Q: The target is a YCII-related domain-containing protein from Tremellomycetes.

Target sequence: MPRFLCYCPDYPDSLEKRFSVRPQHLVAAKADLDSGVQSAQPPLCVHGVPFLPRIGTKQRDAVLPEGTPNIAGSFMIYRFDSIEECWARLKADVYWTAGVWDKERMEVEELIG

Starting nanobody, numbered sequentially along its chain: QVQLVESGGGLVQAGGTLKLSCAASGSLSSMVLIAWYRQAPGKQRELVASILLGIDIAYADSVKGRFTISKDNAENTLYLRMNSLKPEDTAVYYCKAIRITAEGMVRYWGQGTQVTVSS

A: All structures and binding effects here are computed predictions, not laboratory measurements.

Q: With I100R/E103R/G104L, does the binder become less sticky toward the target?

A: Yes, it is predicted to be far less sticky, so the starting design stays the running best. In the binder's CDR3 loop, Ile100 originally rests against target Tyr7 and Phe75, Glu103 forms a salt bridge with target Arg54, and Gly104 makes a backbone hydrogen bond to Tyr7. The variant cannot be placed reliably. Arg103 may repel target Arg54, but no single swap can be blamed.

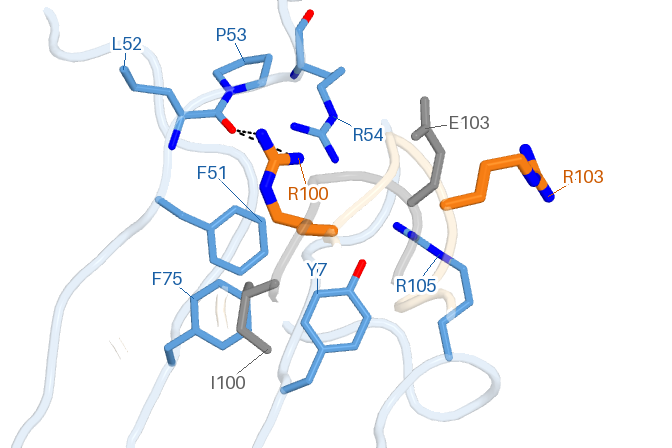
Binder swaps I100R/E103R near target Tyr7, Arg54 and Phe75, with old side chains gray, new ones orange and target residues blue. Here and below, any dashes link polar atoms that lie close in one sampled model; the text counts only contacts that most of the models share.

Q: Any binding penalty from L52E/Y59L/R107E?

A: Yes, a large predicted penalty, and the swaps are dropped. Beforehand, binder Leu52 lies against target Ile77 and Leu111, binder Tyr59 grazes target Ile112, and binder Arg107 pairs with target Glu107 and Glu109. The new arrangement is uncertain. Plausibly, one glutamate suits the greasy patch poorly while the other faces like charges.

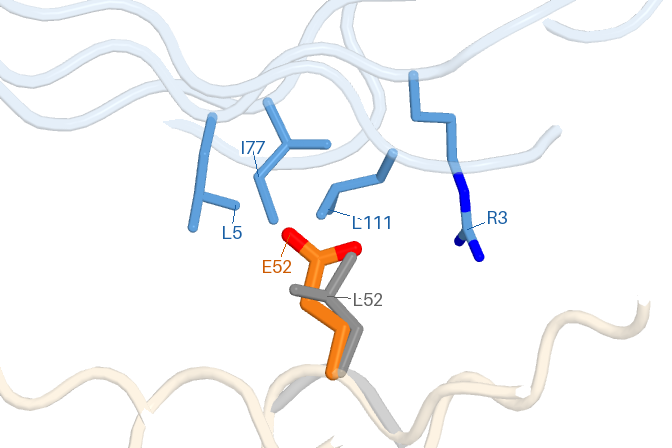
L52E, overlaid on the earlier design's pose, beside target Arg3, Leu5, Ile77 and Leu111.

Q: Would E103D hurt how this binder sticks to the target?

A: No, likely no real effect by prediction, and the running best is unchanged. The binder's shorter Asp103 keeps the salt bridge to target Arg54 but loses glutamate's packing against it, while binder Ala102 loses contact with target Pro53. Keeping the charge pair may be enough here.

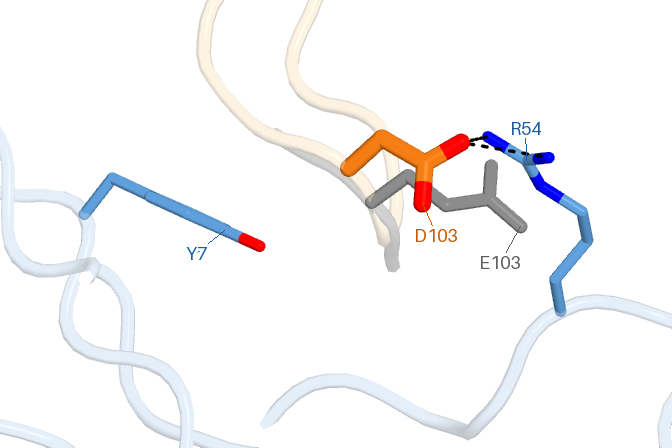
E103D with target Tyr7 and Arg54.

Q: Does I100Y make the binder less sticky?

A: Yes, less sticky in the prediction, so Ile100 stays. That binder residue sits against the rings of target Tyr7 and Phe75. Tyrosine is larger and more rigid, but with no dependable pose for this variant, the contacts don't explain the loss.

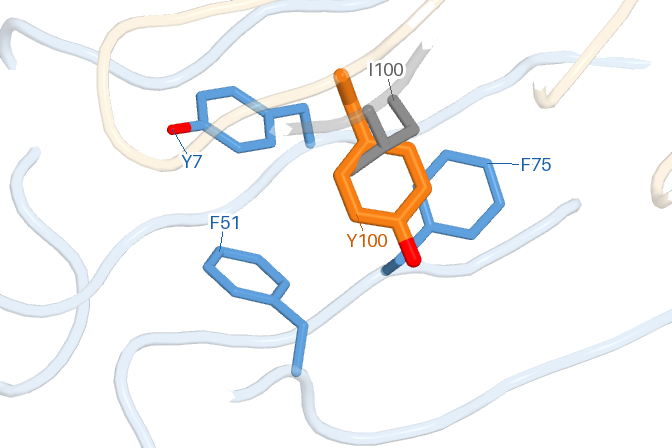
I100Y with target Tyr7, Phe51 and Phe75.

Q: Is there a binding penalty from T101N/G104S?

A: None; it's a predicted bonus, and this becomes the running best. Both binder positions keep their backbone hydrogen bonds to target Tyr7. Elsewhere, binder Leu53 gains contact with target Phe75, binder Ile100 reaches target Leu5, and binder Glu103 adds a backbone hydrogen bond to target Arg105, though binder Ala102 leaves target Arg54. Serine is less flexible than glycine and may steady the loop, but this round doesn't separate the swaps.

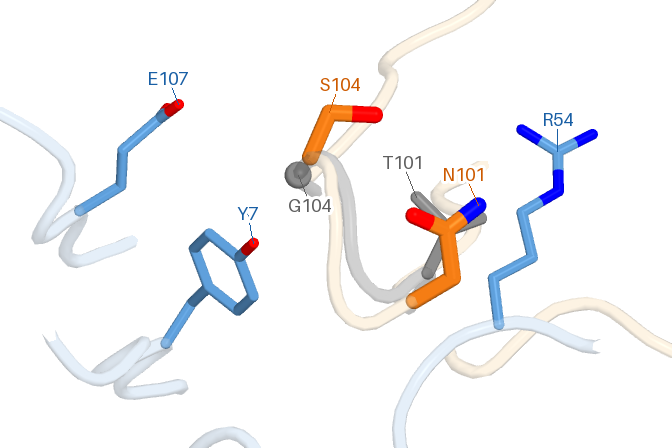
T101N/G104S with target Tyr7, Arg54 and Glu107.

Q: Would A102Y/R107H hurt the binder's hold?

A: Yes, it's predicted to hurt badly, and neither swap is kept. In the running best, Ala102 nestles against target Phe51 and Pro53, with backbone hydrogen bonds to target Tyr7 and Arg105. Binder Arg107 bridges target Glu107 and Glu109. No trustworthy pose emerges, but tyrosine may crowd the alanine's niche, and the shorter, mostly neutral histidine probably replaces arginine poorly.

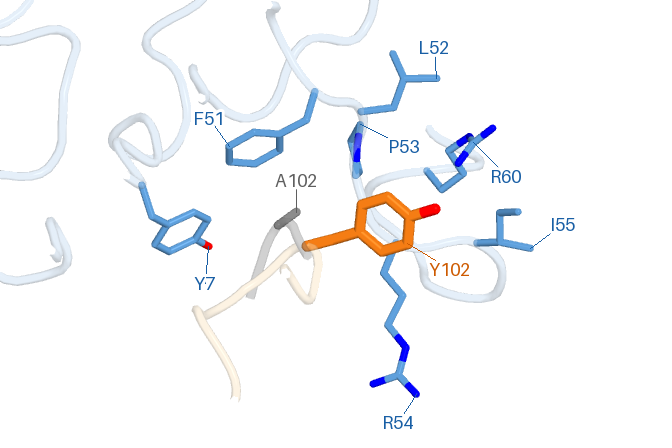
A102Y with target Tyr7, Phe51, Pro53 and Arg54.

Q: With I100Y on top of T101N/G104S, does the binder become less sticky?

A: No, it is modelled as stickier and becomes the running best. Binder Tyr100 keeps isoleucine's contacts with target Tyr7 and Phe75 and trades target Leu5 for Phe51, placing its ring among aromatic neighbours. The gain comes although binder Leu53, Ala58 and Met105 lose their packing against target Phe75, Ile112 and Glu109, respectively. The same swap hurts the starting design, so T101N/G104S perhaps shapes the loop to accommodate the ring.

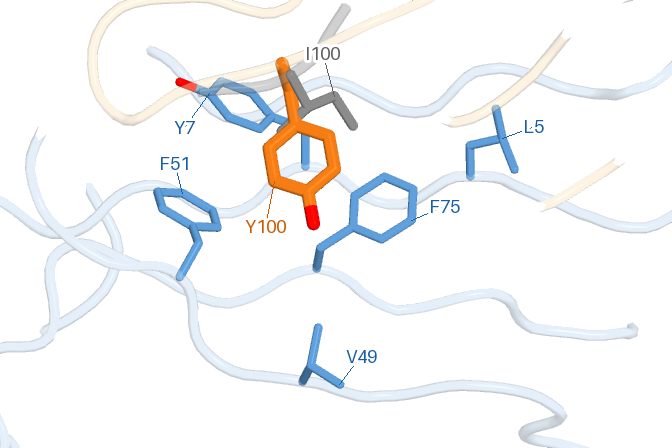
I100Y with target Leu5, Tyr7, Phe51 and Phe75.

Q: Any binding penalty from E103Q?

A: None predicted, and no bonus either, so Glu103 stays. Binder Gln103 still leans on target Arg54, with a hydrogen bond replacing the salt bridge, while the backbone bond to target Arg105 disappears. A neutral polar partner apparently serves Arg54 about as well as an acid.

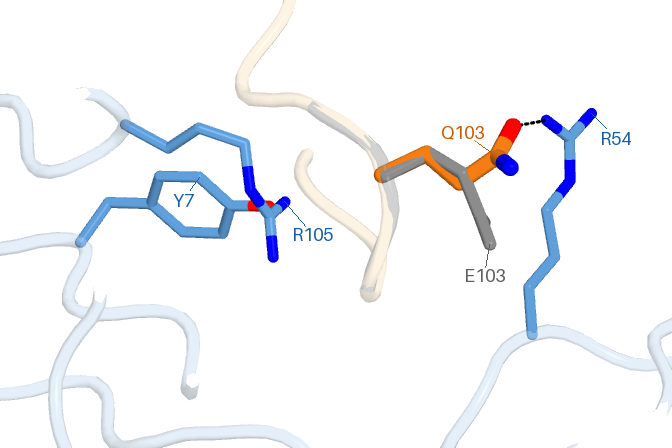
E103Q with target Tyr7, Arg54 and Arg105.

Q: Would A58V/N101T/A102P hurt how the binder sticks?

A: Yes, it's expected to hurt, and the running best stands. Binder position 58 only brushes target Arg3 either way, and positions 101 and 102 retain their backbone hydrogen bonds. Binder Pro102 touches target Pro53 and Arg54, whereas alanine touches Phe51 and Pro53. Binder Glu103 gains a backbone bond to target Tyr7, but binder Leu47 loses target Leu111. The lost hydrophobic contacts may matter, though which swap is responsible is unclear.

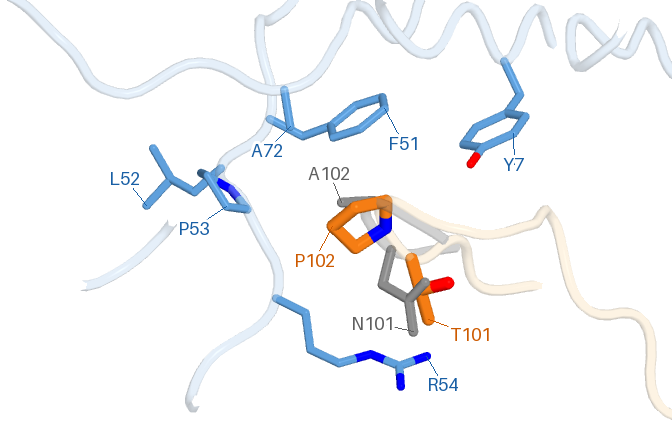
N101T/A102P with target Tyr7, Phe51, Pro53 and Arg54.

Q: With A102S/E103D/V106F, does the binder become less sticky?

A: No, it is predicted to be stickier, and all three swaps join the running best. Binder Ser102 keeps alanine's contacts and adds a hydrogen bond to the backbone of target Arg54. Binder Asp103 preserves glutamate's contacts with target Arg54 and Arg105, while neither Val106 nor Phe106 steadily touches the target. Serine's small hydroxyl is a plausible explanation, but no round tests that swap alone.

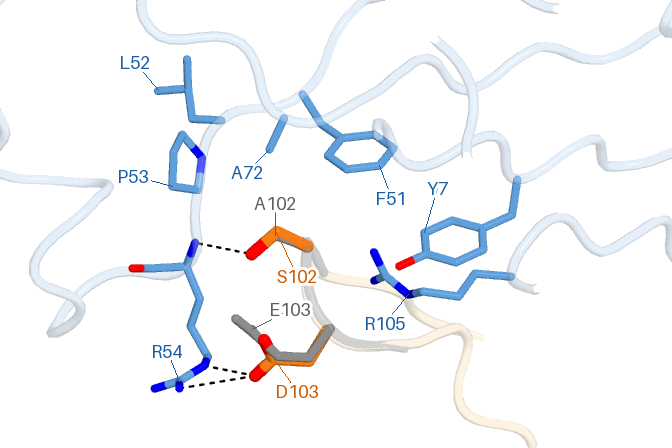
A102S/E103D with target Phe51, Pro53, Arg54 and Arg105.

Q: Does D56N/M105Y carry a binding penalty?

A: Yes, a heavy computed penalty, so both are discarded. Before the swaps, binder Asp56 forms a salt bridge with target Arg3, and binder Met105 lies across target Leu5, Tyr7 and Glu107. The variant's placement is unresolved. Asparagine removes the charge, and a stiff ring may not fit where flexible methionine does; either could be costly.

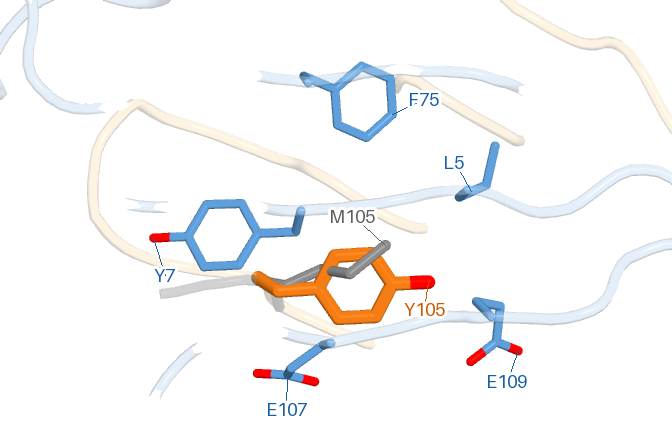
M105Y, overlaid on the earlier design's pose, beside target Leu5, Tyr7 and Glu107.

Q: Would I34L hurt binding?

A: No, no real effect is predicted, and Ile34 stays. Neither side chain at this position in the binder's CDR1 makes lasting contact with the target, and their chemistry is similar. Binder Ala58 regains contact with target Ile112 without evident benefit.

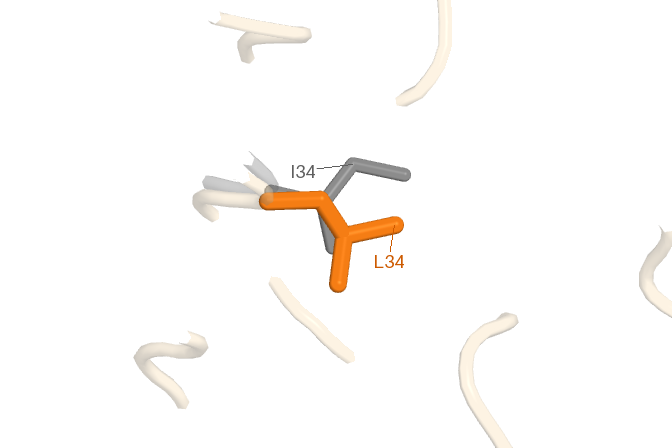
I34L, with no target residue close enough to be drawn.

Q: Is the binder less sticky with I57L?

A: No, equally sticky as modelled, so the running best is unchanged. This position in the binder's CDR2 has no steady target partner before or after, which probably makes a conservative swap easy to absorb.

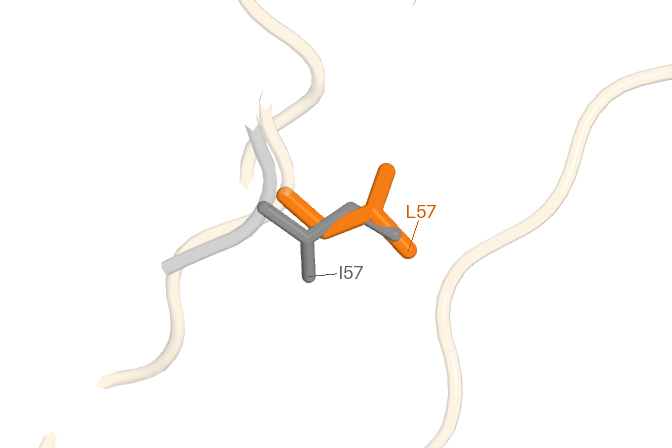
I57L, with no target residue near enough to appear.

Q: Any binding penalty from N101S?

A: None expected, nor any bonus, and Asn101 remains. Binder Ser101 makes the same backbone hydrogen bond to target Tyr7, as does the original threonine. The contact seems to depend little on which small polar side chain is present.

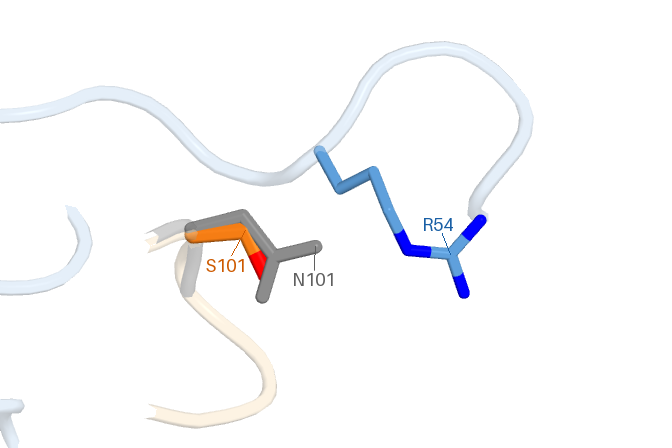
N101S with target Arg54.

Q: Would L52Q/D103K hurt how the binder holds on?

A: Yes, it's predicted to hurt greatly, and neither is carried forward. In the running best, Leu52 covers target Ile77 and Leu111, and binder Asp103 pairs with target Arg54. The variant has no reliable pose. Glutamine would bring a polar group to a hydrophobic patch, and lysine a positive charge toward arginine. Both ideas fit the earlier rounds containing L52E and E103R, though none of these swaps is isolated.

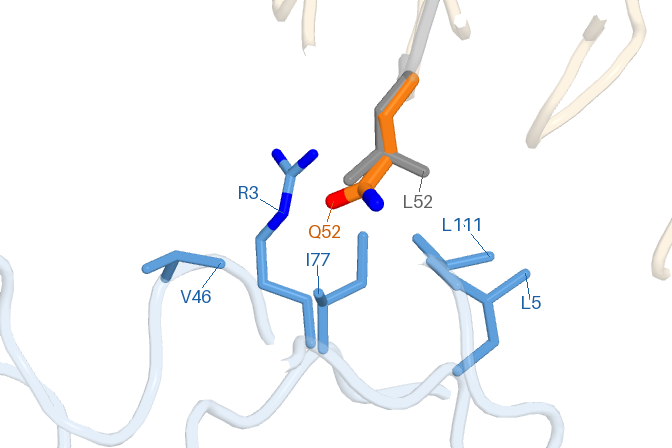
L52Q, overlaid on the earlier design's pose, beside target Leu5, Ile77 and Leu111.

Q: With Y100I/S102A, does the binder become less sticky?

A: Yes, less sticky by prediction, so Tyr100 and Ser102 stay. Binder Ala102 loses the hydrogen bond to the backbone of target Arg54. Binder Ile100 still touches target Tyr7, Phe51 and Phe75 and adds Leu5, while binder Leu53, Ala58 and Met105 recover their earlier packing. The wider contact apparently doesn't make up for losing the ring and the serine hydroxyl together.

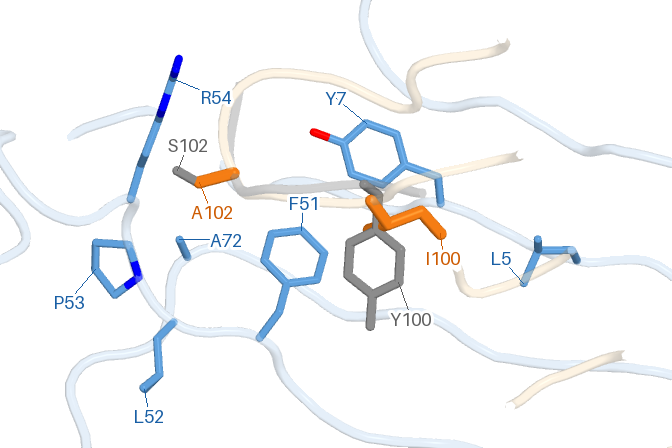
Y100I/S102A with target Leu5, Tyr7, Phe51 and Arg54.

Q: Any binding penalty from L53Y/S102Y/R107P?

A: Yes, a severe predicted penalty, and the running best holds. There, binder Leu53 rests on target His47 and Ile77, binder Ser102 fits against target Phe51 and Pro53, and binder Arg107 pairs with target Glu107 and Glu109. The variant can't be positioned with confidence. The tyrosines may be too bulky, while proline cannot form those salt bridges and may distort the backbone.

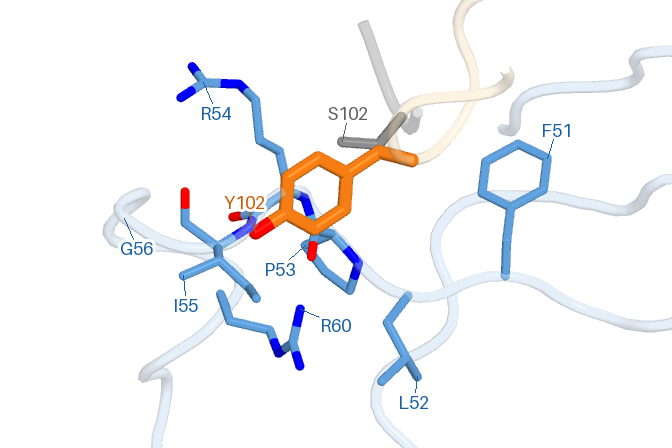
S102Y, overlaid on the earlier design's pose, beside target Phe51, Pro53 and Arg54.

Q: Would Y100I/S104G hurt how this binder sticks?

A: Yes, it's predicted to hurt a great deal, so both are dropped. Binder Ile100 trades target Phe51 for Leu5. Binder Gly104 keeps the backbone bond to target Tyr7, but binder Asp103 loses its bond to target Arg105. Binder Leu53, Ala58 and Met105 again recover packing. Y100I costs more alongside S104G than alongside S102A, suggesting that Ser104 matters, perhaps by holding the loop's shape.

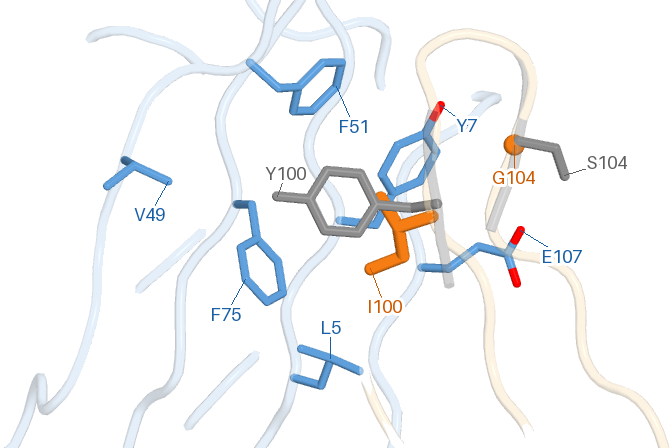
Y100I/S104G with target Leu5, Tyr7, Phe51 and Phe75.

Q: Which design is best overall?

A: The one carrying I100Y/T101N/A102S/E103D/G104S/V106F, all in CDR3. It is predicted to bind far better than the start, with a confidently modelled interface.

Its sequence: QVQLVESGGGLVQAGGTLKLSCAASGSLSSMVLIAWYRQAPGKQRELVASILLGIDIAYADSVKGRFTISKDNAENTLYLRMNSLKPEDTAVYYCKAIRYNSDSMFRYWGQGTQVTVSS

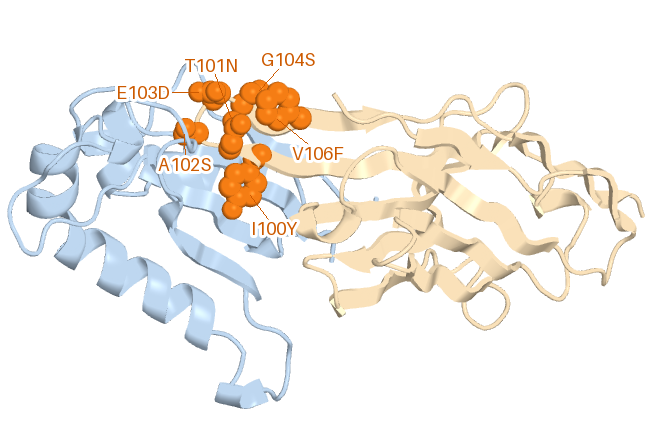
The whole final complex, with the target pale blue, the binder pale orange and side chains that differ from the start as orange spheres.

Q: What does this target want from a binder?

A: The predictions favor a CDR3 loop held by backbone hydrogen bonds to target Tyr7 and Arg105. On the binder, they favor a small polar residue at 101, serine at 104 and, in that setting, tyrosine at 100 against target Tyr7, Phe51 and Phe75. Binder position 102 suits a small side chain, with serine reaching the backbone of target Arg54. Position 103 suits an acid or glutamine facing that arginine.

Around the loop, the favored design keeps hydrophobic binder Val32, Leu33, Leu47, Leu52 and Leu53 over a surface including target Phe75, Ile77, Leu111 and Ile112, and binder Met105 against target Leu5 and Tyr7. It also keeps complementary charges: binder Asp56 with target Arg3, binder Lys96 with target Glu109, and binder Arg107 with target Glu107 and Glu109. Support for these comes only from modelled contacts and combined swaps.

The predictions disfavor combinations that put polar residues at binder position 52, positive charge at 103 or bulky rings at 102 or 105, or that remove the charge at 56 or 107. Conservative swaps at 34 and 57 make little predicted difference.